The target was a bacterial DUF1488 domain-containing protein.

Target sequence: MTTRGFHRTLRGYHDGYRFVLTITSSDHDVFSYTAAVDGTEVELRPEGLIRSKSDAMQLGMAAVERHVAGLASRR

Starting nanobody sequence: EVQLVESGGGLVQAGESLRLSCAASGSISSFSYLGWYRQPPGKQREGVAAIFADVYFDYAESVKGRFAISKANAKNTVYLQMNSLRPEDTAVYYCKVIHRGVAYWGQGTQVTVSS

Predicted structure:
Amino acid sequence: MTTRGFHRTLRGYHDGYRFVLTITSSDHDVFSYTAAVDGTEVELRPEGLIRSKSDAMQLGMAAVERHVAGLASRR
Amino acid sequence: EVQLVESGGGLVQAGESLRLSCAASGSISSFSYLGWYRQPPGKQREGVAAIFADVYFDYAESVKGRFAISKANAKNTVYLQMNSLRPEDTAVYYCKVIHRGVAYWGQGTQVTVSS
């Protein structure tokens, strides 16, 4: 029985806002992500199956950018 | 709208090096993703190297130790240093960025490695 999975958390700043992006997979074939900006969970866009770490990270950062863009327009 | 222009491709012999450049029309310090893809003849486009938010560098297994992605924010340019080139590295190389959640691609630059 194999229970290994992938788990990676990226932390940084985008346009002065702190983000946390978490990428997970129960195996190497299907990936998920979650993201937060300044502690607020970011709305995720519905997607099909995510088949690579790079795709999950790209989608996650796109979600962070969309969220931050909404905050910046409110300043 | 971000425009990307790749340059630095060409014909080289196996074992030689090339440096690709990707000049962007916007400030790359604000981009969450900077990366290079390639499309070998008759194959699907594949990821080669990437920088995520200045904190994470990722490489395809086939290029680790030989290729290095970097950037110069002051020049709005992303680079791919390609060392120890092999014939299987022959491809059109594309720059990709993500800005405000939107992906942008360059038109590509041809790299041909002869044996």
């Amino acid at each position: 029985m194999t229970t290994r999975g992938f788990h990676r958390t990226l932390r940084g700043y985008h346009d002065g806002y702190r983000f946390v992006l978490t990428i997970t997979s129960s195996d190497h074939d299907v990936f998920s992500y979650t993201a937060a900006v300044d502690g607020t969970e970011v709305e995720l866009r519905p997607e099909g199956l995510i088949r690579s770490k790079s795709d999950a990270m790209q989608l996650g950062m796109a979600a962070v950018e969309r969220h931050v863009a909404g905050l910046a327009s409110r300043r | 709208e971000v425009q990307l222009v790749e340059s630095g491709g060409g014909l080289v012999q196996a074992g030689e090096s090339l440096r690709l450049s990707c000049a962007a029309s916007g400030s790359i310090s604000s981009f969450s993703y900077l990366g290079w893809y390639r499309q070998p003849p008759g194959k699907q486009r594949e990821g080669v190297a990437a920088i995520f938010a200045d904190v994470y560098f990722d490489y395809a297994e086939s290029v680790k130790g030989r290729f290095a992605i970097s950037k110069a924010n002051a020049k709005n340019t992303v680079y791919l240093q390609m060392n120890s080139l092999r014939p299987e590295d022959t491809a059109v190389y594309y720059c990709k960025v993500i800005h405000r959640g939107v992906a942008y691609w360059g038109q590509g630059t041809q790299v041909t490695v002869s044996s």

All structures and outcomes here were predicted by computation, and none was measured.

## Candidate 1: K96L

The binder's K96, in CDR3, hydrogen-bonded to Q58 on a target helix. The K96L variant was predicted to be a better binder than the starting design and became the running best. L96 packed against Q58 instead, and among other shifts, binder Y33 reached target M61. Leucine probably helped by covering the glutamine without the cost of partly burying a charge.

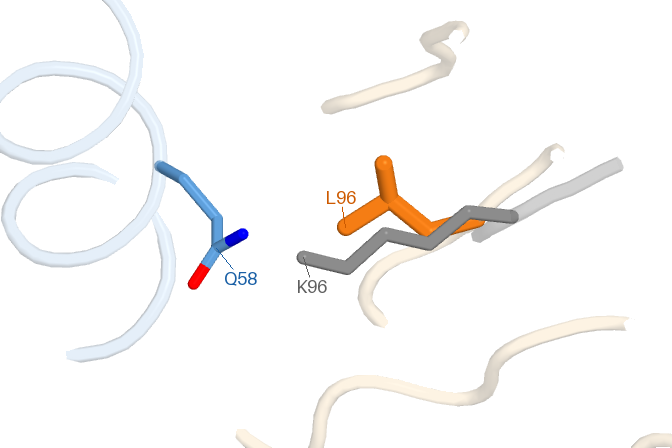
K96L beside target Q58, with the old side chain in gray, the new one in orange and the target in blue. Only one of the repeated predictions is pictured each time, with dashes for its possible hydrogen bonds; the text counts only contacts that most of the models share.

## Candidate 2: S32D+G101M

S32 in CDR1 touched target H14 and hydrogen-bonded to E65, while the backbone of G101 in CDR3 bonded to target E65 and R66. As a result of S32D+G101M, much predicted affinity was lost, and the pair was dropped. The binder could not be placed reliably. Aspartate may have repelled E65, or methionine may have distorted the loop.

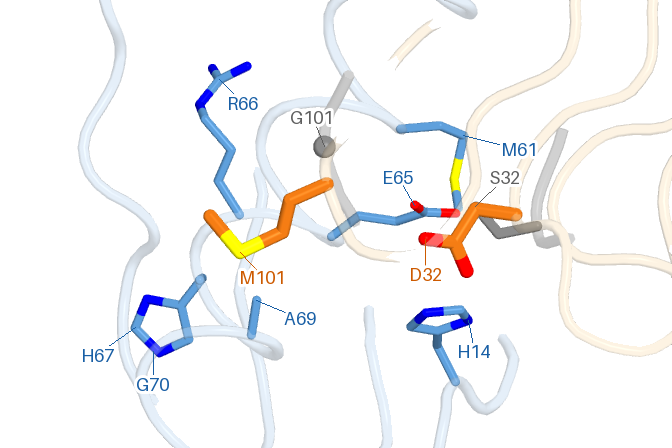
S32D+G101M overlaid on the earlier pose, near target H14, E65 and R66.

## Candidate 3: Y33I

Y33 in CDR1 lay against target Q58 and M61. With Y33I, modelled binding came out far weaker than for the running best, so tyrosine stayed. No dependable complex emerged. A shorter, branched side chain probably could not replace the ring's broad face against the helix.

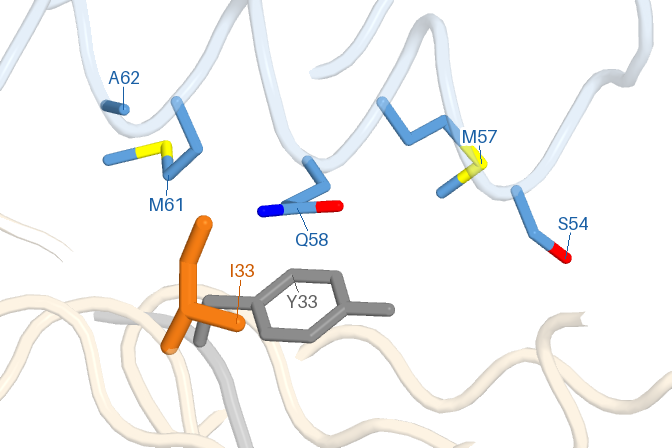
Y33I with target M57, Q58 and M61.

## Candidate 4: I98E

I98 in CDR3 contacted target Q58, M61, A62 and E65. When I98E was modelled, it appeared to impair binding severely and was discarded. The binder's position became uncertain. Glutamate would have put a negative charge onto a largely nonpolar patch beside the target's acidic E65, a plausible double penalty.

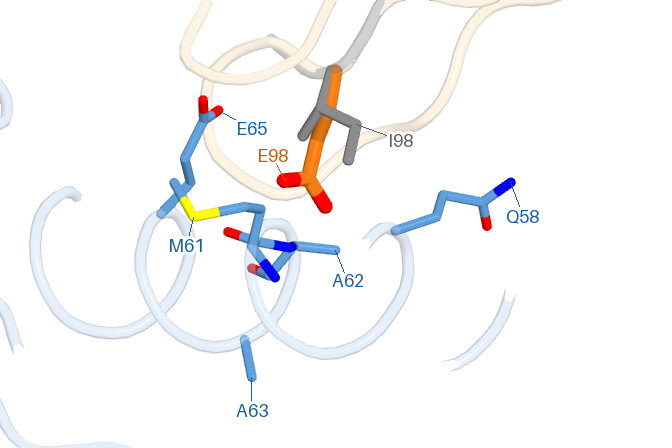
I98E overlaid on the earlier pose, among target Q58, M61, A62 and E65.

## Candidate 5: D58F

The binder's D58, in CDR2, formed salt bridges with target R8 and K53 and touched M57. Much weaker binding was computed for D58F, and aspartate was retained. There was no trustworthy arrangement to inspect, but phenylalanine cannot form either salt bridge, which likely contributed to the loss.

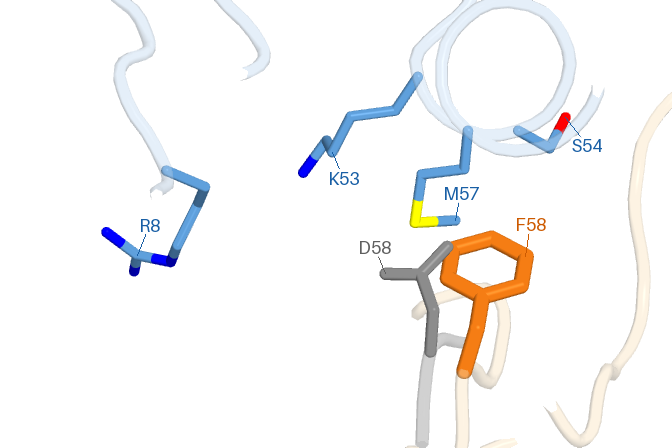
D58F with target R8, K53, S54 and M57.

## Candidate 6: Y33F+I98L

Binder Y33 and I98 both rested on target Q58 and M61, with I98 extending to A62 and E65. Following Y33F+I98L, predicted binding was reduced, and the running best stood. F33 traded target M61 for M57, L98 no longer reached Q58, and hydrogen bonds to target S54 and R8 disappeared elsewhere. Losing the tyrosine hydroxyl may have shifted the ring, though this comparison could not separate the two mutations.

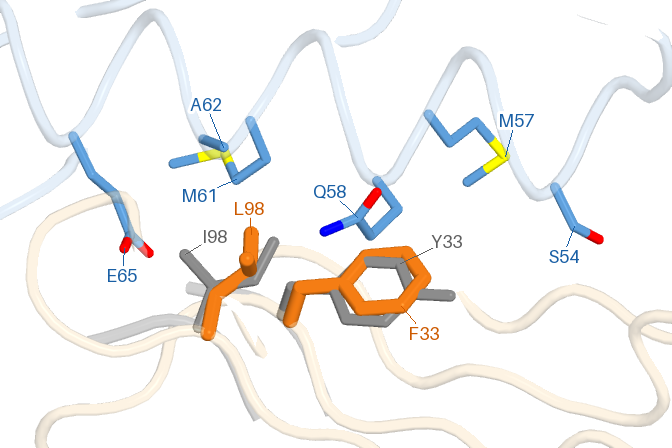
Y33F+I98L with target M57, Q58, M61, A62 and E65.

## Candidate 7: Y33S+D58L

Binder Y33 covered target Q58 and M61, and binder D58 paired with target R8 and K53. The Y33S+D58L variant was predicted to be a far worse binder than the running best and was set aside. It had no well-defined binding mode. Removing the ring, the acid or both could have been responsible, as each position had already proved sensitive alone.

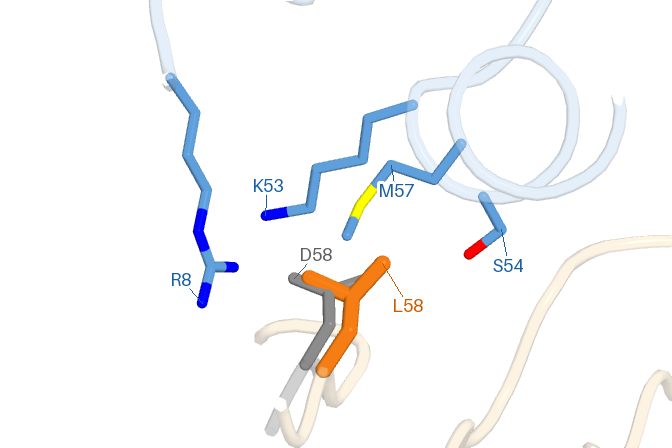
The D58L mutation with target R8, K53 and M57.

## Candidate 8: F52I+D58E

In CDR2, F52 sat on target L10, M57 and M61, while D58 bridged to target R8 and K53. As a result of F52I+D58E, considerable predicted affinity was gained, and both mutations joined K96L in the running best. I52 kept the same hydrophobic partners. E58 kept the R8 salt bridge and a contact with M57 but released K53, which now lay near the binder's like-charged K64. Isoleucine may have fitted the patch more comfortably, or glutamate may have reached R8 more easily, but the contacts did not explain so large a gain.

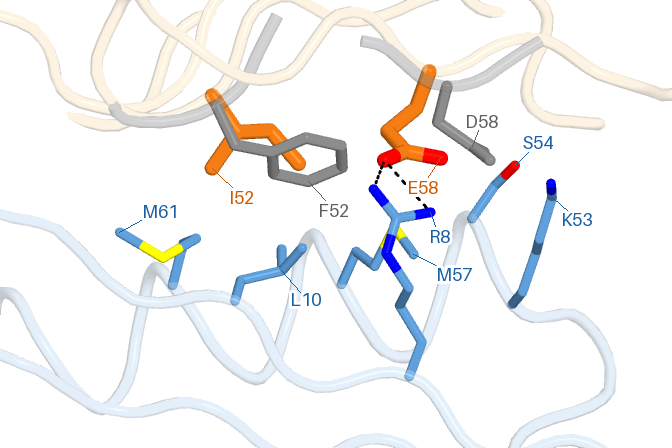
F52I+D58E with target R8, L10, K53, M57 and M61.

## Candidate 9: G101R

Binder G101 made backbone hydrogen bonds to target E65 and R66. With G101R, computed binding came out much weaker than for the running best, so glycine remained. No credible docking was found. The loop may have needed glycine's small size or flexibility, and arginine could also have been repelled by R66.

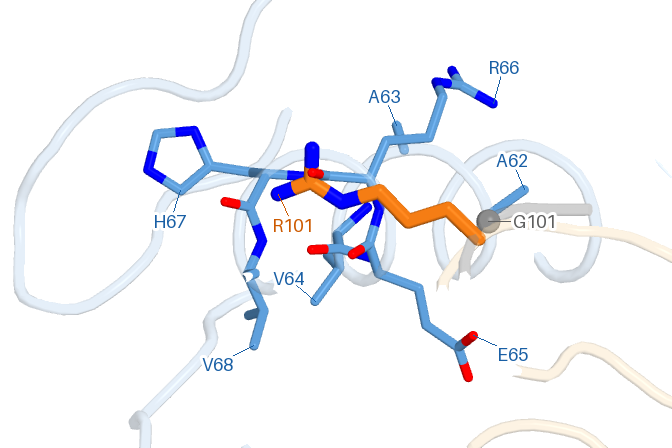
G101R overlaid on the earlier pose, near target A62, E65 and R66.

## Candidate 10: I52Y+L96K

Binder I52 contacted target L10, M57 and M61, and binder L96 leaned on target Q58. In the model, I52Y+L96K appeared to impair binding greatly, and neither mutation was kept. Y52 left L10 and M61 and hydrogen-bonded to target S54, while K96 regained its bond to Q58. These polar contacts were probably poor compensation for the lost packing, although each mutation's share was unknown.

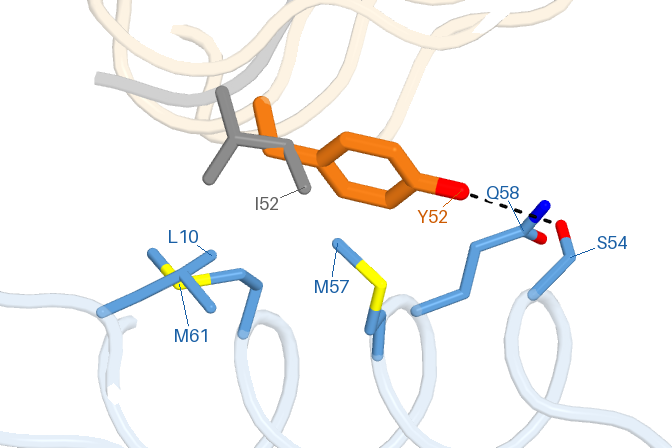
The I52Y mutation with target L10, S54, M57, Q58 and M61.

## Candidate 11: Y33S+G101P

The binder's Y33 met target Q58 and M61, and its G101 backbone held target E65 and R66. Far weaker binding was computed for Y33S+G101P, and the running best was unchanged. The complex was too uncertain to read. Serine removed an aromatic surface, while proline restricted the backbone and removed its amide hydrogen, so either might have been enough.

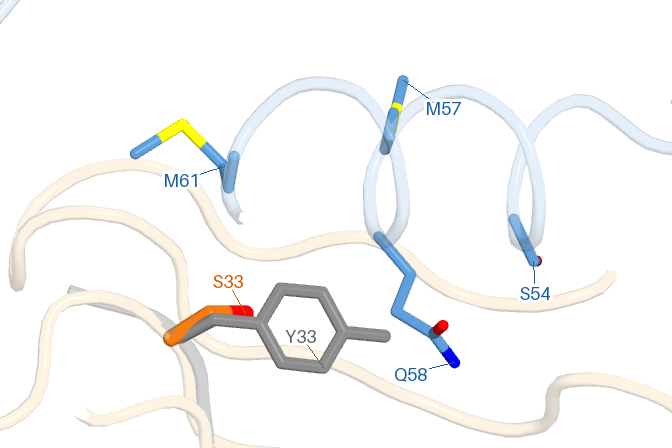
The Y33S mutation overlaid on the earlier pose, near target Q58 and M61.

## Candidate 12: E58F

Binder E58 formed a salt bridge with target R8 and touched M57. Following E58F, modelled binding was reduced, and glutamate stayed. F58 settled against target S54 and M57, but the salt bridge was gone, as was the backbone bond from binder Y59 to target K53. The loss was milder than for D58F, yet both suggested that an acid suited this basic part of the target better than a ring.

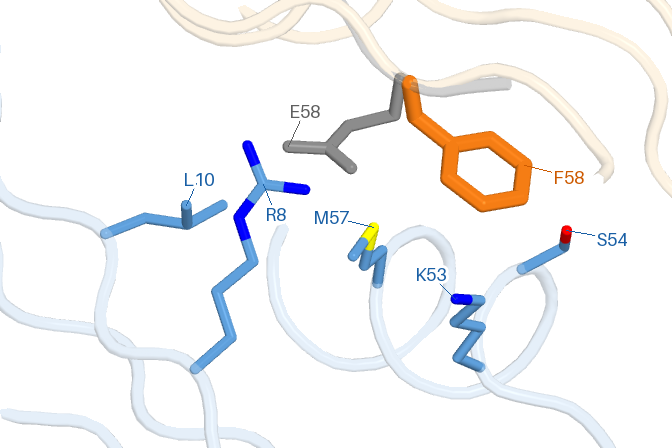
E58F with target R8, K53, S54 and M57.

## Candidate 13: L96K

Binder L96 rested against target Q58. The L96K variant was predicted to be a much worse binder than the running best, which kept its leucine. K96 again hydrogen-bonded to Q58, but binder Y33 lost target M61, and framework Y37 lost its bonds to target Q58 and the S54 backbone. This isolated reversal suggested that lysine disturbed neighbouring contacts as well as being costly to bury.

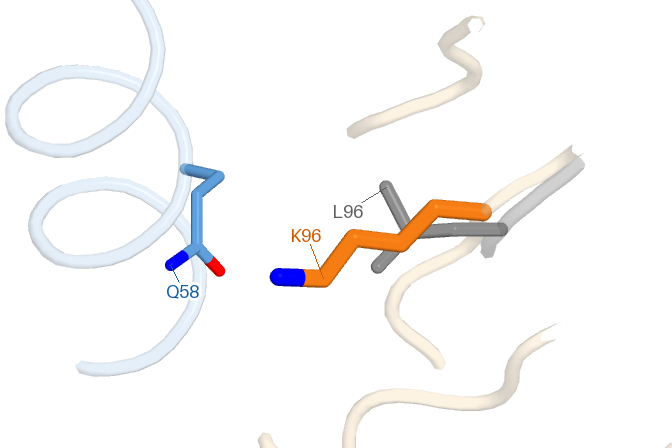
L96K beside target Q58.

## Candidate 14: I98L+H99R

In CDR3, I98 spanned target Q58, M61, A62 and E65, whereas H99 only grazed E65. As a result of I98L+H99R, predicted affinity was gained, and this became the running best. L98 kept all those partners except Q58, and R99 remained peripheral. Binder S32 exchanged a hydrogen bond to target E65 for one to H14, while binder Y37 lost its bonds to target S54 and Q58. The contacts offered no clear reason for the gain.

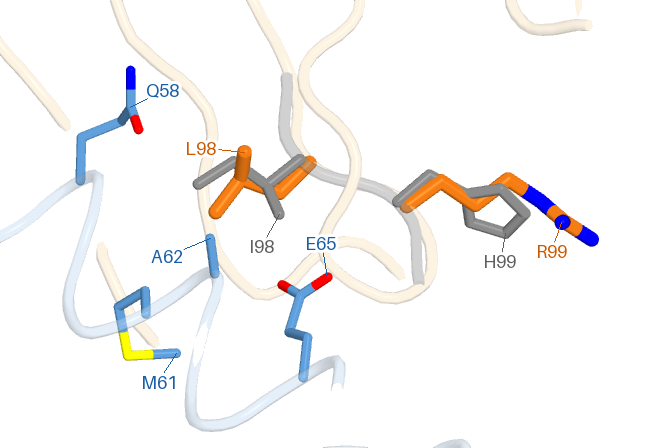
I98L+H99R with target Q58, M61, A62 and E65.

## Candidate 15: L98I

Binder L98 lay on target M61, A62 and E65, and L98I reverted it with R99 still present. Predicted binding came out weaker than for the running best, so leucine was kept. I98 recovered target Q58, and binder S32 switched its hydrogen bond from target H14 back to E65. Leucine itself was therefore favored in this background, perhaps because its branching fitted the helix better.

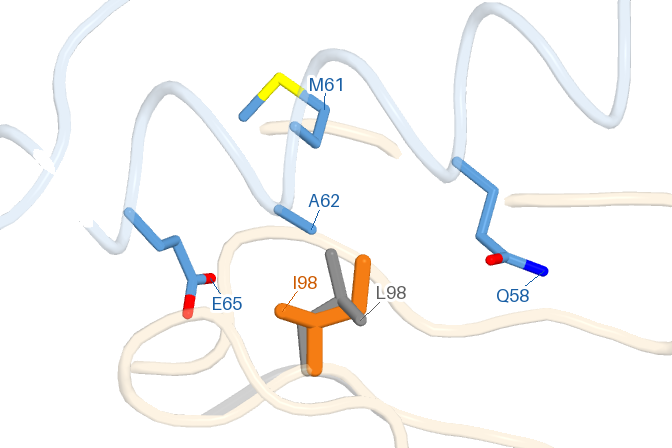
L98I with target Q58, M61, A62 and E65.

## Candidate 16: L96S+L98N

The binder's L96 covered target Q58, and its L98 covered M61, A62 and E65. Once modelled, L96S+L98N appeared to impair binding, and both leucines stayed. Each new residue hydrogen-bonded to Q58, but N98 retained only A62 of the old packing, and binder Y33 lost target M61. Taken together, the pair suggested that nonpolar coverage of this helix was worth more than added hydrogen bonds.

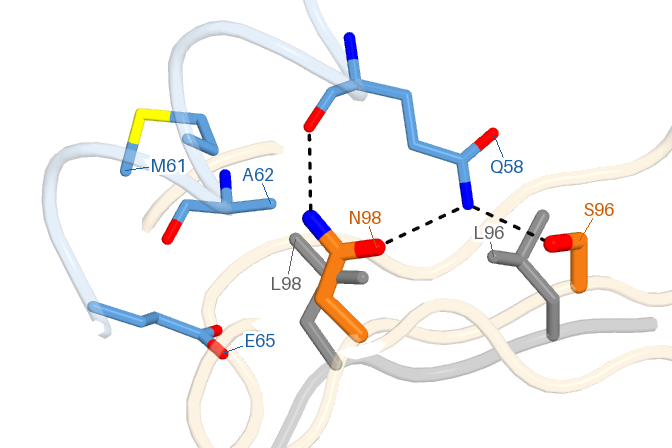
L96S+L98N with target Q58, M61, A62 and E65.

## Candidate 17: A53Q+R99Y

A53 in CDR2 touched target F19, and R99 in CDR3 made only marginal contact with target E65. Weaker binding was computed for A53Q+R99Y, and the pair was dropped. Q53 kept F19, added target G12 and hydrogen-bonded to the target's Y13 backbone. Y99 stayed marginal, and binder S32 lost its packing on target H14. Glutamine may have crowded the target's strands, but the contacts did not establish a cause or single out either mutation.

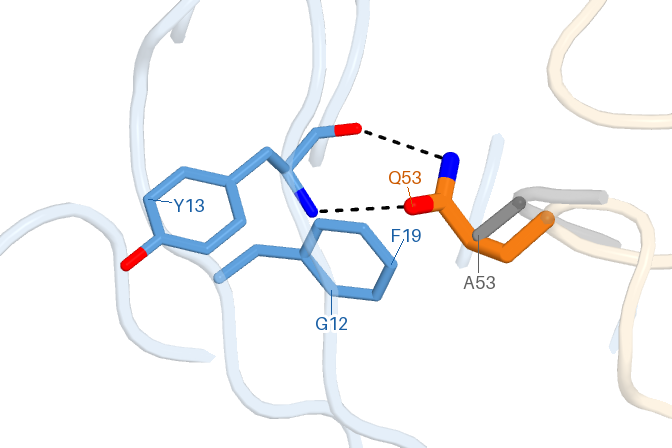
The A53Q mutation with target G12, Y13 and F19.

## Candidate 18: Y56R

Y56 in CDR2 lay against target L10 and hydrogen-bonded to the backbone of R11 on the same strand. Following Y56R, predicted binding was sharply reduced, and tyrosine was retained. No reliable placement was obtained. Arginine probably sacrificed the ring's packing while bringing positive charge close to target R8 and R11.

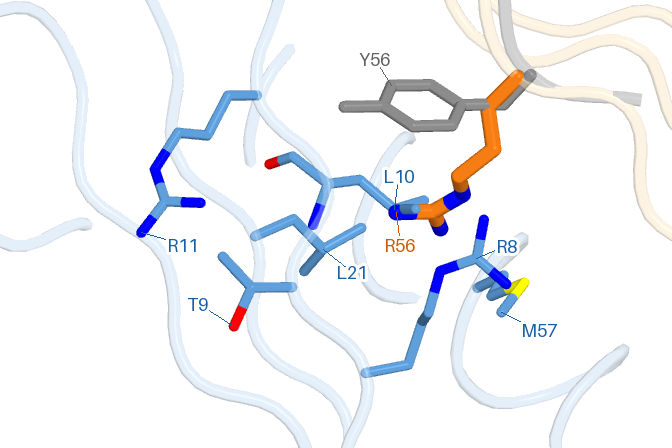
Y56R overlaid on the earlier pose, near target R8, L10 and R11.

## Candidate 19: I52F+L96K

Binder I52 touched target L10, M57 and M61, and binder L96 touched target Q58. The I52F+L96K variant, which restored both starting residues, was predicted to be a far worse binder than the running best and was rejected. F52 contacted M57 and Q58 but missed L10 and M61. K96 bonded to Q58, and binder Y33 again lost M61. Lysine alone had already caused a large predicted loss, so the cost of phenylalanine remained unresolved.

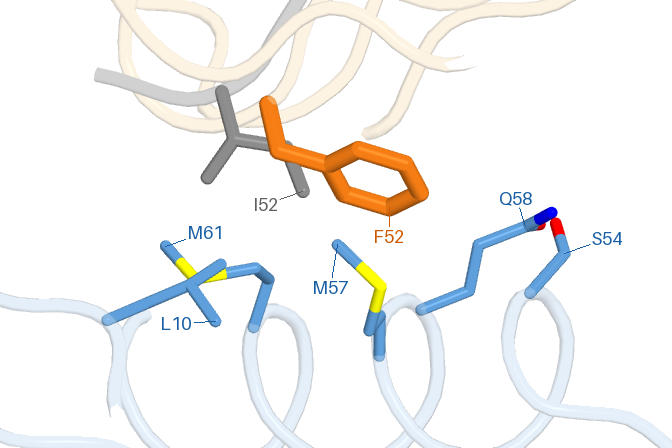
The I52F mutation with target L10, M57, Q58 and M61.

## Final design

The overall best was candidate 14, which carried F52I+D58E+K96L+I98L+H99R and was predicted, with a confidently modelled interface, to bind far better than the starting nanobody.

Final sequence: EVQLVESGGGLVQAGESLRLSCAASGSISSFSYLGWYRQPPGKQREGVAAIIADVYFEYAESVKGRFAISKANAKNTVYLQMNSLRPEDTAVYYCLVLRRGVAYWGQGTQVTVSS

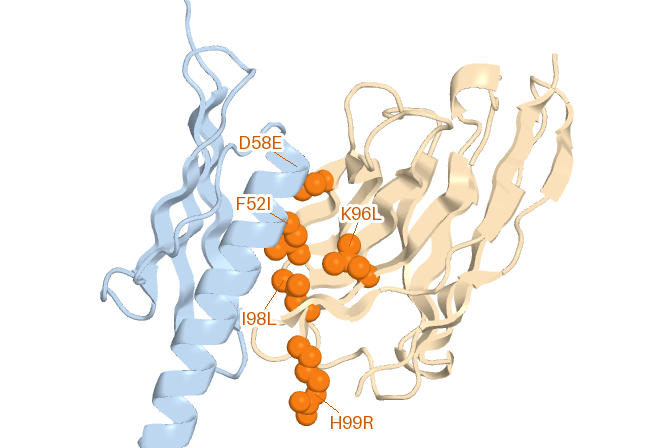
The final complex, with the target in pale blue, the binder in pale orange and the side chains that differ from the start as orange spheres.

## What the target wanted from a binder

The predictions favored nonpolar coverage of the target's helical face at M57, Q58, M61 and A62, extending to L10 on a nearby strand. On the binder, single mutations supported leucine at 96 and 98, tyrosine at 33 and 56, and an acid at 58 facing target R8. They also supported glycine at 101, where the CDR3 backbone bonded to target E65. Isoleucine at 52 and glutamate rather than aspartate at 58 were favored as a pair, while alanine at 53 and arginine at 99 were never tested in isolation.

The predictions disfavored lysine at binder position 96, glutamate at 98, arginine at 56 or 101, loss of the ring at 33 and loss of the acid at 58. Above all, they argued against trading packing for hydrogen bonds around target Q58, since variants that made this exchange were consistently predicted to bind more weakly.